A loop tryptophan is the landmark of this site on CbpM, the chaperone modulatory protein from Gammaproteobacteria. The rest of the site mixes loop and helix residues, and the binder is a 121-residue nanobody. Structures and binding effects here are model predictions, so experiments could show something different.

Target sequence: MNDVVLKISLQELCQYEGLTEQLIVDVVSYGITEPTEGHSVADWVFDTSSVYWLQKAARLYHDLDIDWVAVAMVIDLLQQKEALEERNRIIEQQLNRLLE

Starting nanobody: QVQLQESGGGLVQPGGSLRLSCAASGFTFSDKNMYWVRQAPEKGLEWVSTIGKDGNNKYYKESVKGRFTVSRDNAKNTLYLQMNSLKPEDAAQYYCATPRPGSKLFINGYRGQGTQVTVSS

Predicted structure:
């Protein structure tokens, strides 16, 4: 089975529950996600991994009634936490091999 | 050494115009999205505008849309904010900003000392 990084257009993203064009524009405007292609909003294309973060940003914004700066801070911290957890997992695997 | 220096602020009457500049050095300017943020007395830092690295994608806070225009000149390593039809609520210290490496967050990234915009009747 091959892992393939897929692309998804702005129009396709707007078909997901909780995602609207304006919300996606706000998310990009605050640097929470970034399109991989496109010179204008209509031409935007995203990595499909962005769906998770867009939906999480939407839930934070609406459910907690917080502004986009606060959403951006939470998302940035969550992404940093996930990166640290992955790095820790790799280091633990390397250490376990040395101890075996 | 990353440096950002804002200029162009001043005192203006309501309805007036100002053009802010941000001179950048110490990094590859054309590789970075740039942001304008502002802070009024007793308020938090507020996002104003974003411009993509090649100058094509521009975004504005709703209350300034149609009055402010962000632009950049990558050959001169300079970011601009043209502010027209200024209102008293636009009075603030204005900063240009860009995220630090490894983060997407502009609010605690690199920024300059700011330039003051005062709007008085």
């Amino acid at each position: 089975m091959n892992d393939v990084v897929l692309k998804i257009s702005l129009q396709e993203l707007c078909q997901y529950e909780g995602l609207t064009e304006q919300l996606i524009v706000d998310v990009v405007s605050y640097g929470i996600t970034e399109p991989t292609e496109g010179h204008s909003v209509a031409d935007w294309v995203f990595d499909t991994s962005s769906v998770y973060w867009l939906q999480k940003a939407a839930r934070l914004y609406h459910d907690l009634d917080i502004d986009w700066v606060a959403v951006a801070m939470v998302i940035d911290l969550l992404q940093q936490k996930e990166a640290l957890e992955e790095r820790n997992r790799i280091i633990e695997q390397q250490l376990n091999r040395l101890l075996e | 050494q990353v440096q950002l220096q804002e200029s162009g602020g001043g005192l203006v009457q309501p309805g007036g115009s100002l053009r802010l500049s941000c001179a950048a050095s110490g990094f590859t300017f054309s590789d970075k999205n740039m942001y304008w943020v502002r802070q009024a007395p007793e308020k938090g830092l507020e996002w104003v505008s974003t411009i993509g690295k090649d100058g094509n994608n521009k975004y504005y806070k709703e209350s300034v849309k149609g009055r402010f225009t962000v632009s950049r000149d990558n050959a001169k390593n300079t970011l601009y904010l043209q502010m027209n039809s200024l209102k008293p609520e636009d009075a603030a210290q204005y900063y240009c900003a860009t995220p630090r490496p490894g983060s997407k967050l502009f609010i605690n990234g690199y920024r300059g000392q700011g330039t003051q915009v005062t709007v008085s009747s």

Numbering runs sequentially along each chain, with no antibody scheme. The binder's CDR2 faces the target loop carrying H39 and W44, while CDR3 reaches target helix residues Y30, V69, A72, M73 and D76. Every change is in the binder, and each mutant is built on and compared with the current lead, initially the starting nanobody.

## Mutant 1: N56E and N57D

For binding to the target, N56E with N57D is predicted to be harmful. In CDR2, N56 hydrogen-bonds to and rests against target H39, while N57 hydrogen-bonds to the target's G38 backbone and W44. The mutant has no reliable pose. Carboxylates cannot donate hydrogen bonds as amides do, which may be the problem.

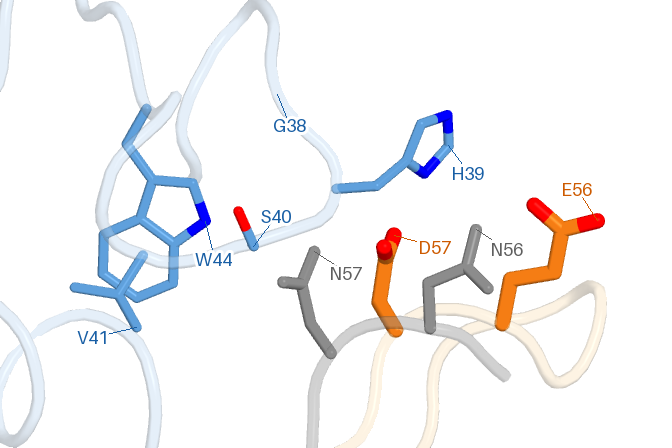
N56E and N57D beside target G38, H39 and W44, with old side chains gray, new ones orange and target residues blue. The close-ups each come from a single predicted structure, whose polar contacts are dashed; the text counts only contacts that most of the models share.

## Mutant 2: S103A

Binding-wise, the S103A variant is modelled as severely impaired. S103 in CDR3 hydrogen-bonds to target D76. Alanine removes the hydroxyl and leaves the docking uncertain, suggesting that a polar partner for this aspartate matters.

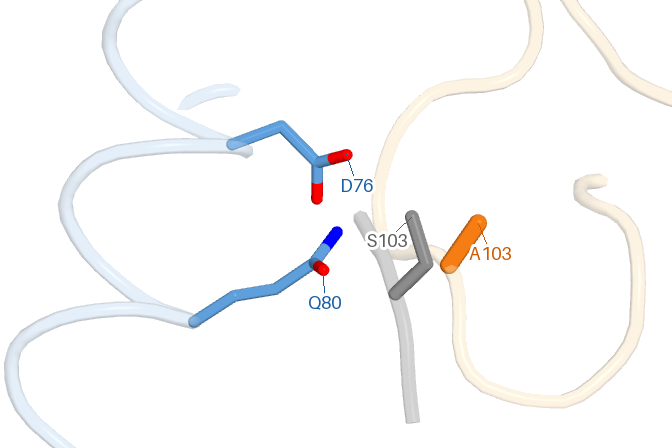
S103A with target D76 and Q80.

## Mutant 3: F106I

Re: F106I, expect much looser binding. F106 in CDR3 lies against target Y30, and the isoleucine version cannot be placed with confidence. A branched aliphatic chain probably substitutes poorly for a flat ring against tyrosine.

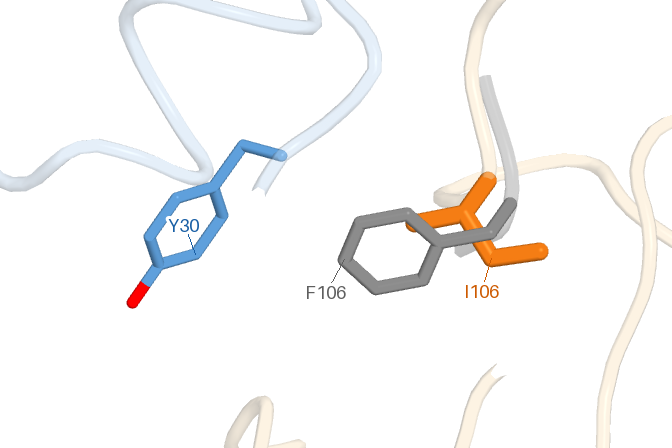
F106I overlaid on the lead's pose, near target Y30.

## Mutant 4: Y59R

For target binding, Y59R is predicted to make little difference. Y59 in CDR2 packs against target V28, S29 and W44. Arginine instead touches target V25 and S29 and hydrogen-bonds to the latter. The trade looks roughly even, and the current lead keeps tyrosine.

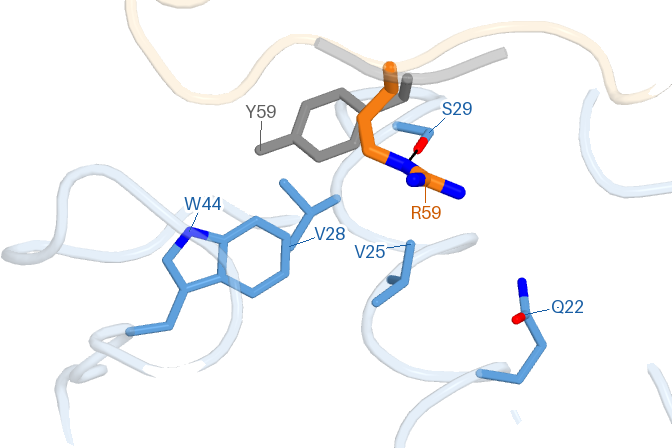
Y59R among target V25, V28, S29 and W44.

## Mutant 5: K104L and F106V

In computed binding, the K104L plus F106V variant is badly impaired. Binder K104 hydrogen-bonds to target D76 through its backbone, which leucine could also do in principle, whereas valine removes the ring facing target Y30. That makes F106V the likelier cause, though the changes are not separated and no dependable pose emerges.

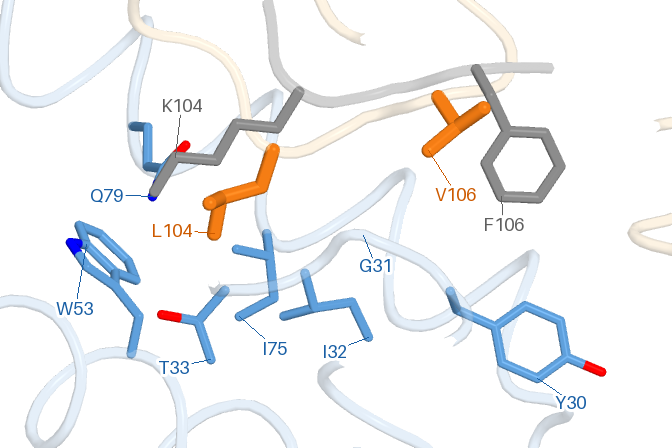
K104L and F106V with target residues including Y30, G31 and I32.

## Mutant 6: N56D and N57D

As for N56D with N57D, the prediction is looser binding. Aspartate preserves asparagine's shape at the contacts with target G38, H39 and W44, yet the complex is poorly defined. Added charge or lost donors seem more plausible causes than size.

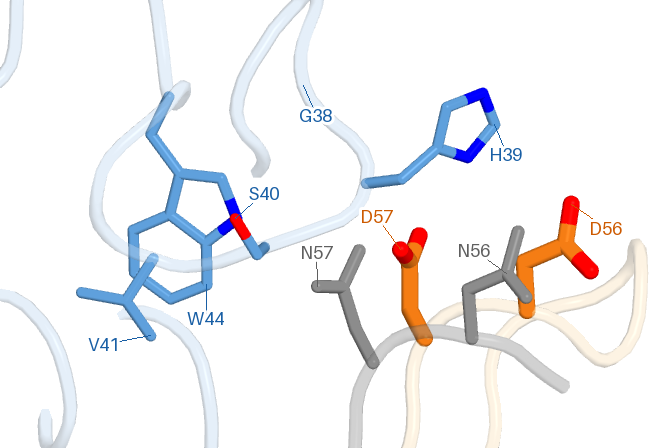
N56D and N57D beside target G38, H39 and W44.

## Mutant 7: I107S

For binding to CbpM, I107S is computed to be detrimental. I107 in CDR3 makes a hydrophobic contact with target V69. The mutant's placement is unclear, but small, polar serine would be a poor cover for valine.

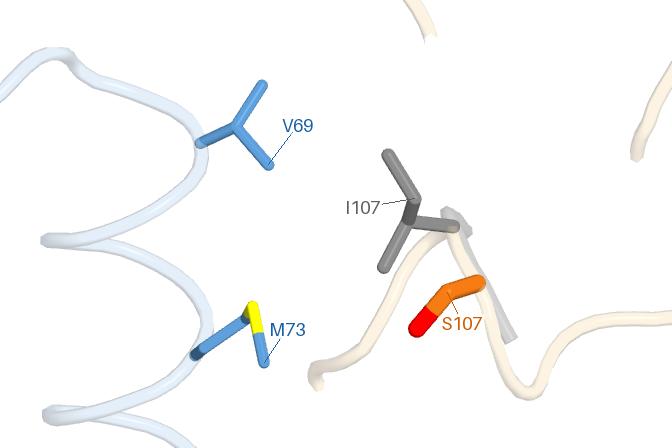
I107S superimposed on the lead's pose, with target V69 and M73.

## Mutant 8: Y59W

Binding-wise, Y59W comes out weaker in the model. Tyrosine fits against target V28, S29 and W44, while tryptophan yields no convincing arrangement. Its broad, rigid double ring may be hard to accommodate where flexible arginine is tolerated.

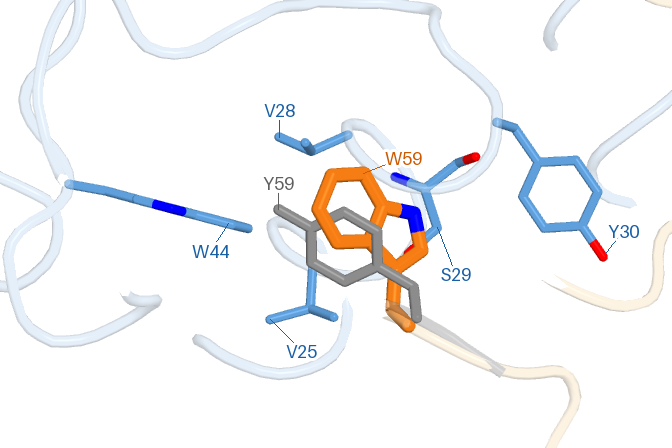
Y59W laid onto the lead's pose, among target V28, S29 and W44.

## Mutant 9: Y35L and N57R

Re: Y35L with N57R, predicted binding is far looser. Binder Y35 in CDR1 only grazes target S29 and G31, while binder N57 bonds to target G38 and W44. Arginine may be too long to reproduce those bonds, but there is no trustworthy pose, and either change could contribute.

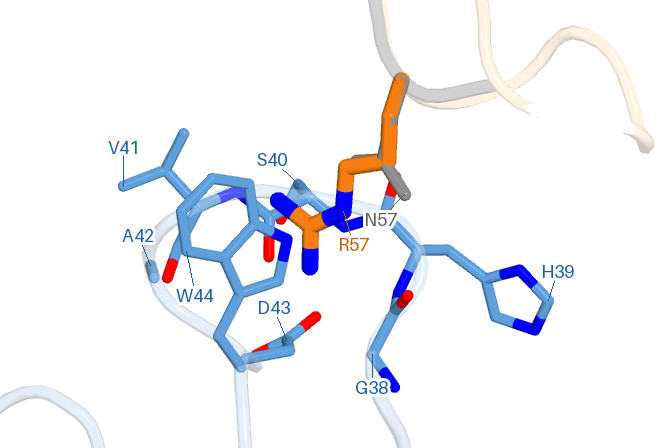
N57R overlaid on the lead's pose, by the target loop from G38 to W44.

## Mutant 10: N33G

For target binding, N33G is expected to hurt. N33 in CDR1 hydrogen-bonds to target E34. Glycine removes the amide and frees up the backbone, and either effect could account for the uncertain docking.

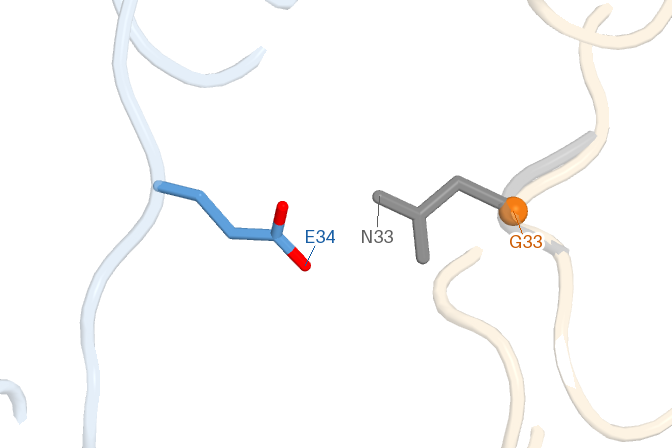
N33G placed on the lead's pose, opposite target E34.

## Mutant 11: Y35Q

On binding, the Y35Q variant is modelled as impaired. Binder Y35 merely brushes target S29 and G31, and the mutant lacks a reliable pose, so the contacts don't explain this result.

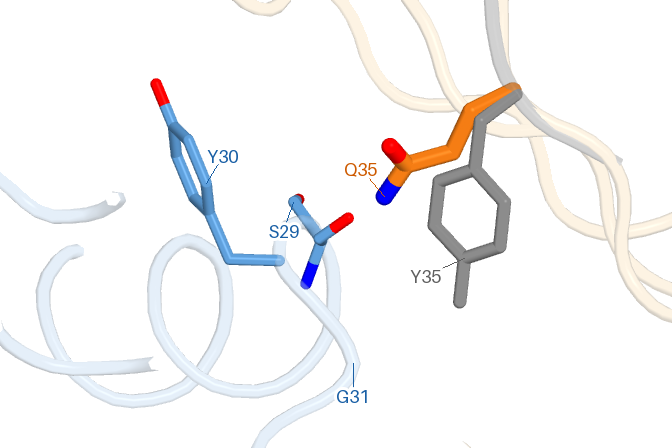
Y35Q superimposed on the lead's pose, near target S29, Y30 and G31.

## Mutant 12: D54Y and N56L

With D54Y and N56L, expect a looser hold on the target. Both CDR2 positions face target H39: D54 hardly reaches it, while N56 packs and hydrogen-bonds there. Losing the amide or adding hydrophobic bulk could be responsible, but the new geometry is unresolved.

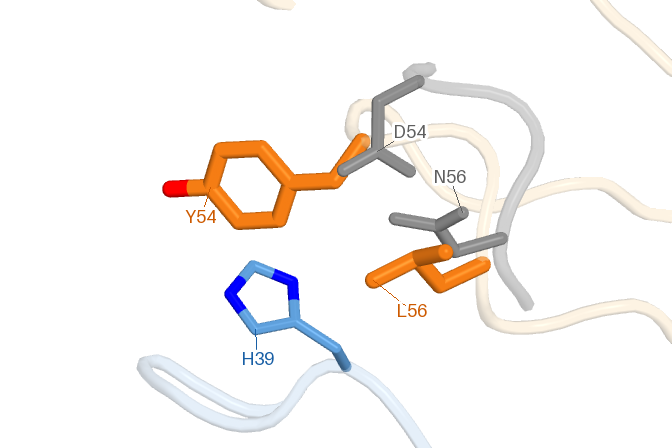
D54Y and N56L around target H39.

## Mutant 13: F106L

For binding to the target, F106L is predicted to be very harmful. Leucine keeps the position facing target Y30 hydrophobic, yet gives no well-defined complex. Together with F106I, this points to a need for the aromatic ring itself.

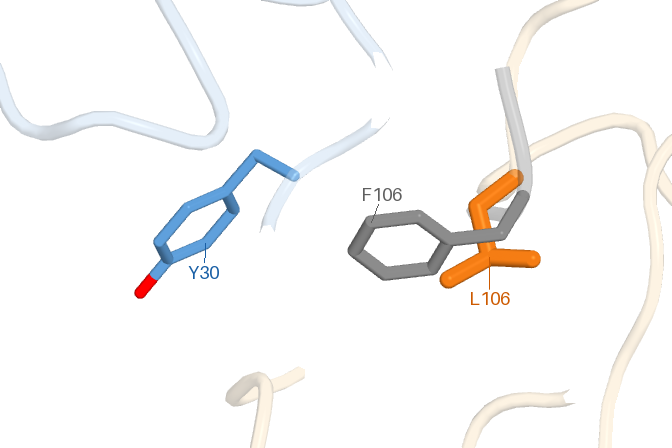
F106L laid onto the lead's pose, beside target Y30.

## Mutant 14: Y59H

Binding-wise, the Y59H variant is predicted to be improved. Histidine retains tyrosine's packing against target S29 and W44 but gives up V28. No added contact explains the gain, though a smaller polar ring may fit more comfortably here. This becomes the current lead.

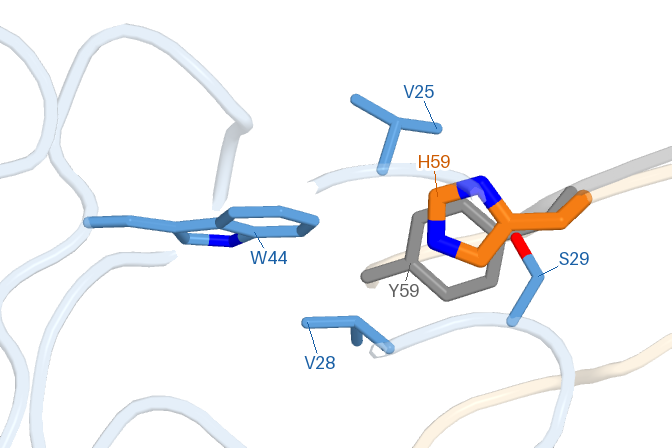
Y59H among target V25, V28, S29 and W44.

## Mutant 15: N56S and S103T

Re: N56S with S103T, the model has it binding more tightly. Binder S56 still rests against target H39, without asparagine's hydrogen bond. Binder T103 keeps the bond to target D76, although the backbone bond from neighbouring K104 disappears. Threonine preserves the hydroxyl that alanine lacks, and its branching may steady CDR3, but neither change can be credited alone. Both carry forward.

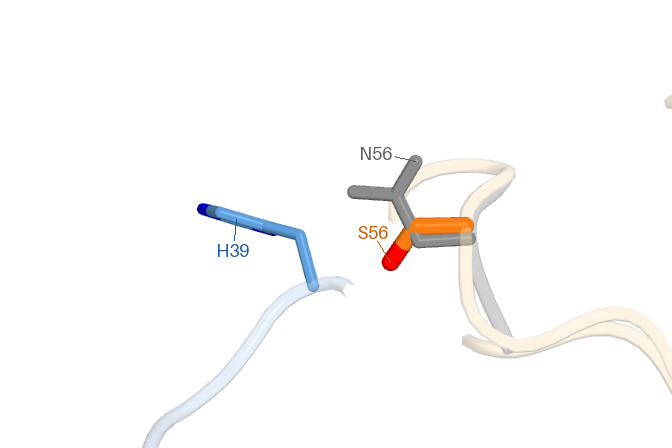
N56S next to target H39.

## Mutant 16: G52F

For target binding, G52F is computed to be beneficial. Glycine at this CDR2 position makes no consistent contact, whereas phenylalanine reaches target V28, E34 and P35. The ring probably fills vacant space against valine, proline and the nonpolar part of glutamate. F52 joins the current lead.

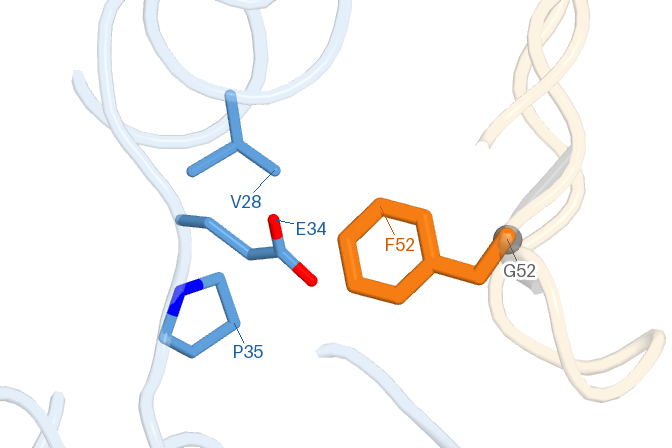
G52F with target V28, E34 and P35.

## Mutant 17: F106D

In predicted binding, the F106D variant is heavily impaired. A short, charged side chain replaces the ring against target Y30, and no credible pose results. Lost aromatic packing is again the likely cause, perhaps compounded by the cost of burying a carboxylate.

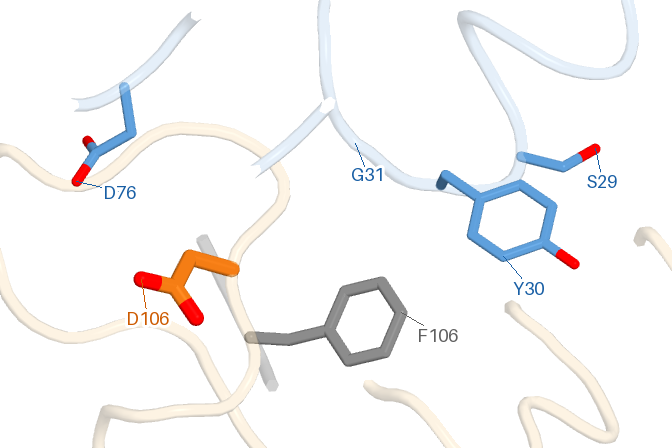
F106D overlaid on the lead's pose, with target S29, Y30, G31 and D76.

## Mutant 18: H59V and K104S

As for H59V with K104S, expect much weaker binding. Like histidine, valine contacts target S29 and W44. Binder K104 only skims target G31 through E34 and D76, while serine gains a hydrogen bond to the target's G31 backbone. These contacts don't explain the drop, but the pose also shifts, which may disturb the wider interface.

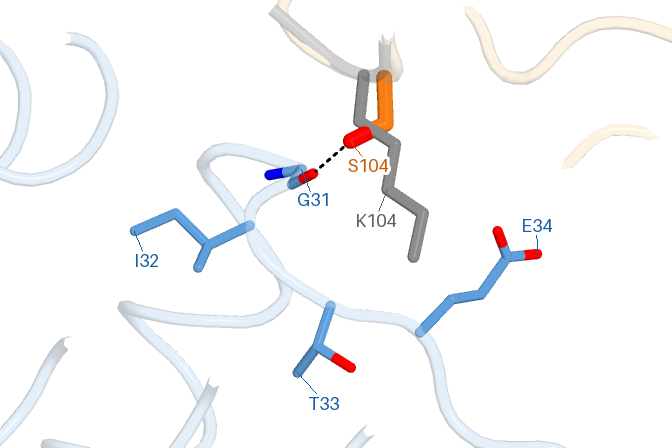
K104S alongside target G31, I32, T33 and E34.

## Mutant 19: T50Y

For binding to CbpM, T50Y is modelled as highly damaging. T50 in CDR2 sits against target S29 and hydrogen-bonds to its backbone. The mutant cannot be docked reliably, plausibly because tyrosine is too large for such a close approach.

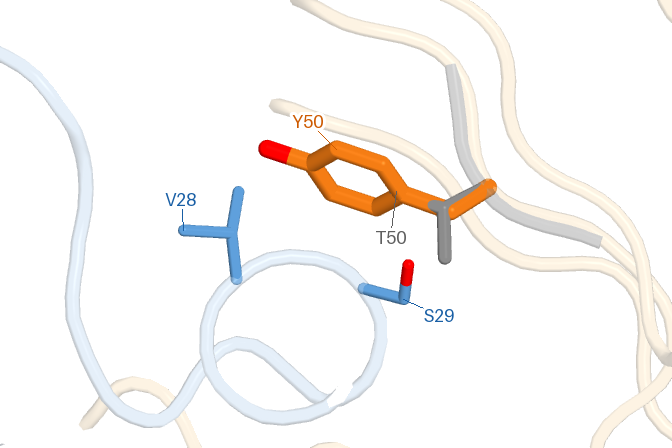
T50Y superimposed on the lead's pose, near target V28 and S29.

## The resulting design

The best design overall is mutant 16, carrying G52F, N56S, Y59H and S103T. It is predicted to bind far better than the start, with moderate confidence in the modelled interface.

Final sequence: QVQLQESGGGLVQPGGSLRLSCAASGFTFSDKNMYWVRQAPEKGLEWVSTIFKDGSNKHYKESVKGRFTVSRDNAKNTLYLQMNSLKPEDAAQYYCATPRPGTKLFINGYRGQGTQVTVSS

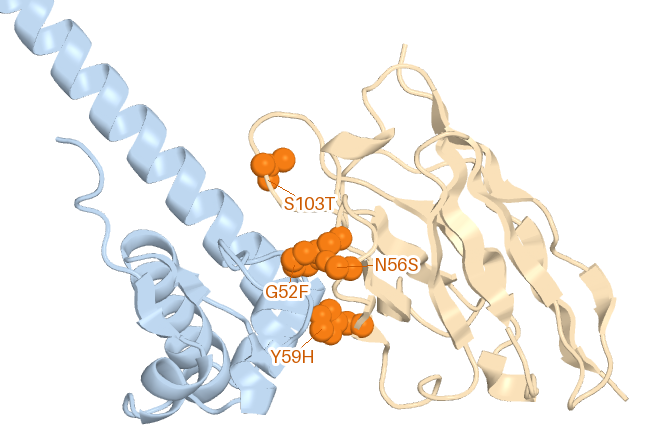
The whole final complex, with the target pale blue, the binder pale orange and the side chains from G52F, N56S, Y59H and S103T as orange spheres.

In the binder's CDR3, the predictions favor phenylalanine at 106 against target Y30 and a small hydroxyl side chain at 103 for target D76. Hydrophobic L105 and I107 cover the target's V69, A72 and M73.

In CDR2, they favor compact T50 at target S29, phenylalanine at 52 against target V28, E34 and P35, and histidine at 59 against target S29 and W44. Binder N57 supplies a neutral amide for the target's G38 backbone and W44, and serine serves at 56, at least alongside T103. Elsewhere, binder N33 bonds to target E34, and framework W47 lies against target S29 and Y30.

The predictions argue against aliphatic or acidic replacements at binder position 106, losing the hydroxyl at 103, serine at 107, tyrosine at 50, tryptophan at 59 and paired acids at 56 and 57. They also favor keeping binder N33 and Y35, even though the tyrosine makes so little direct contact.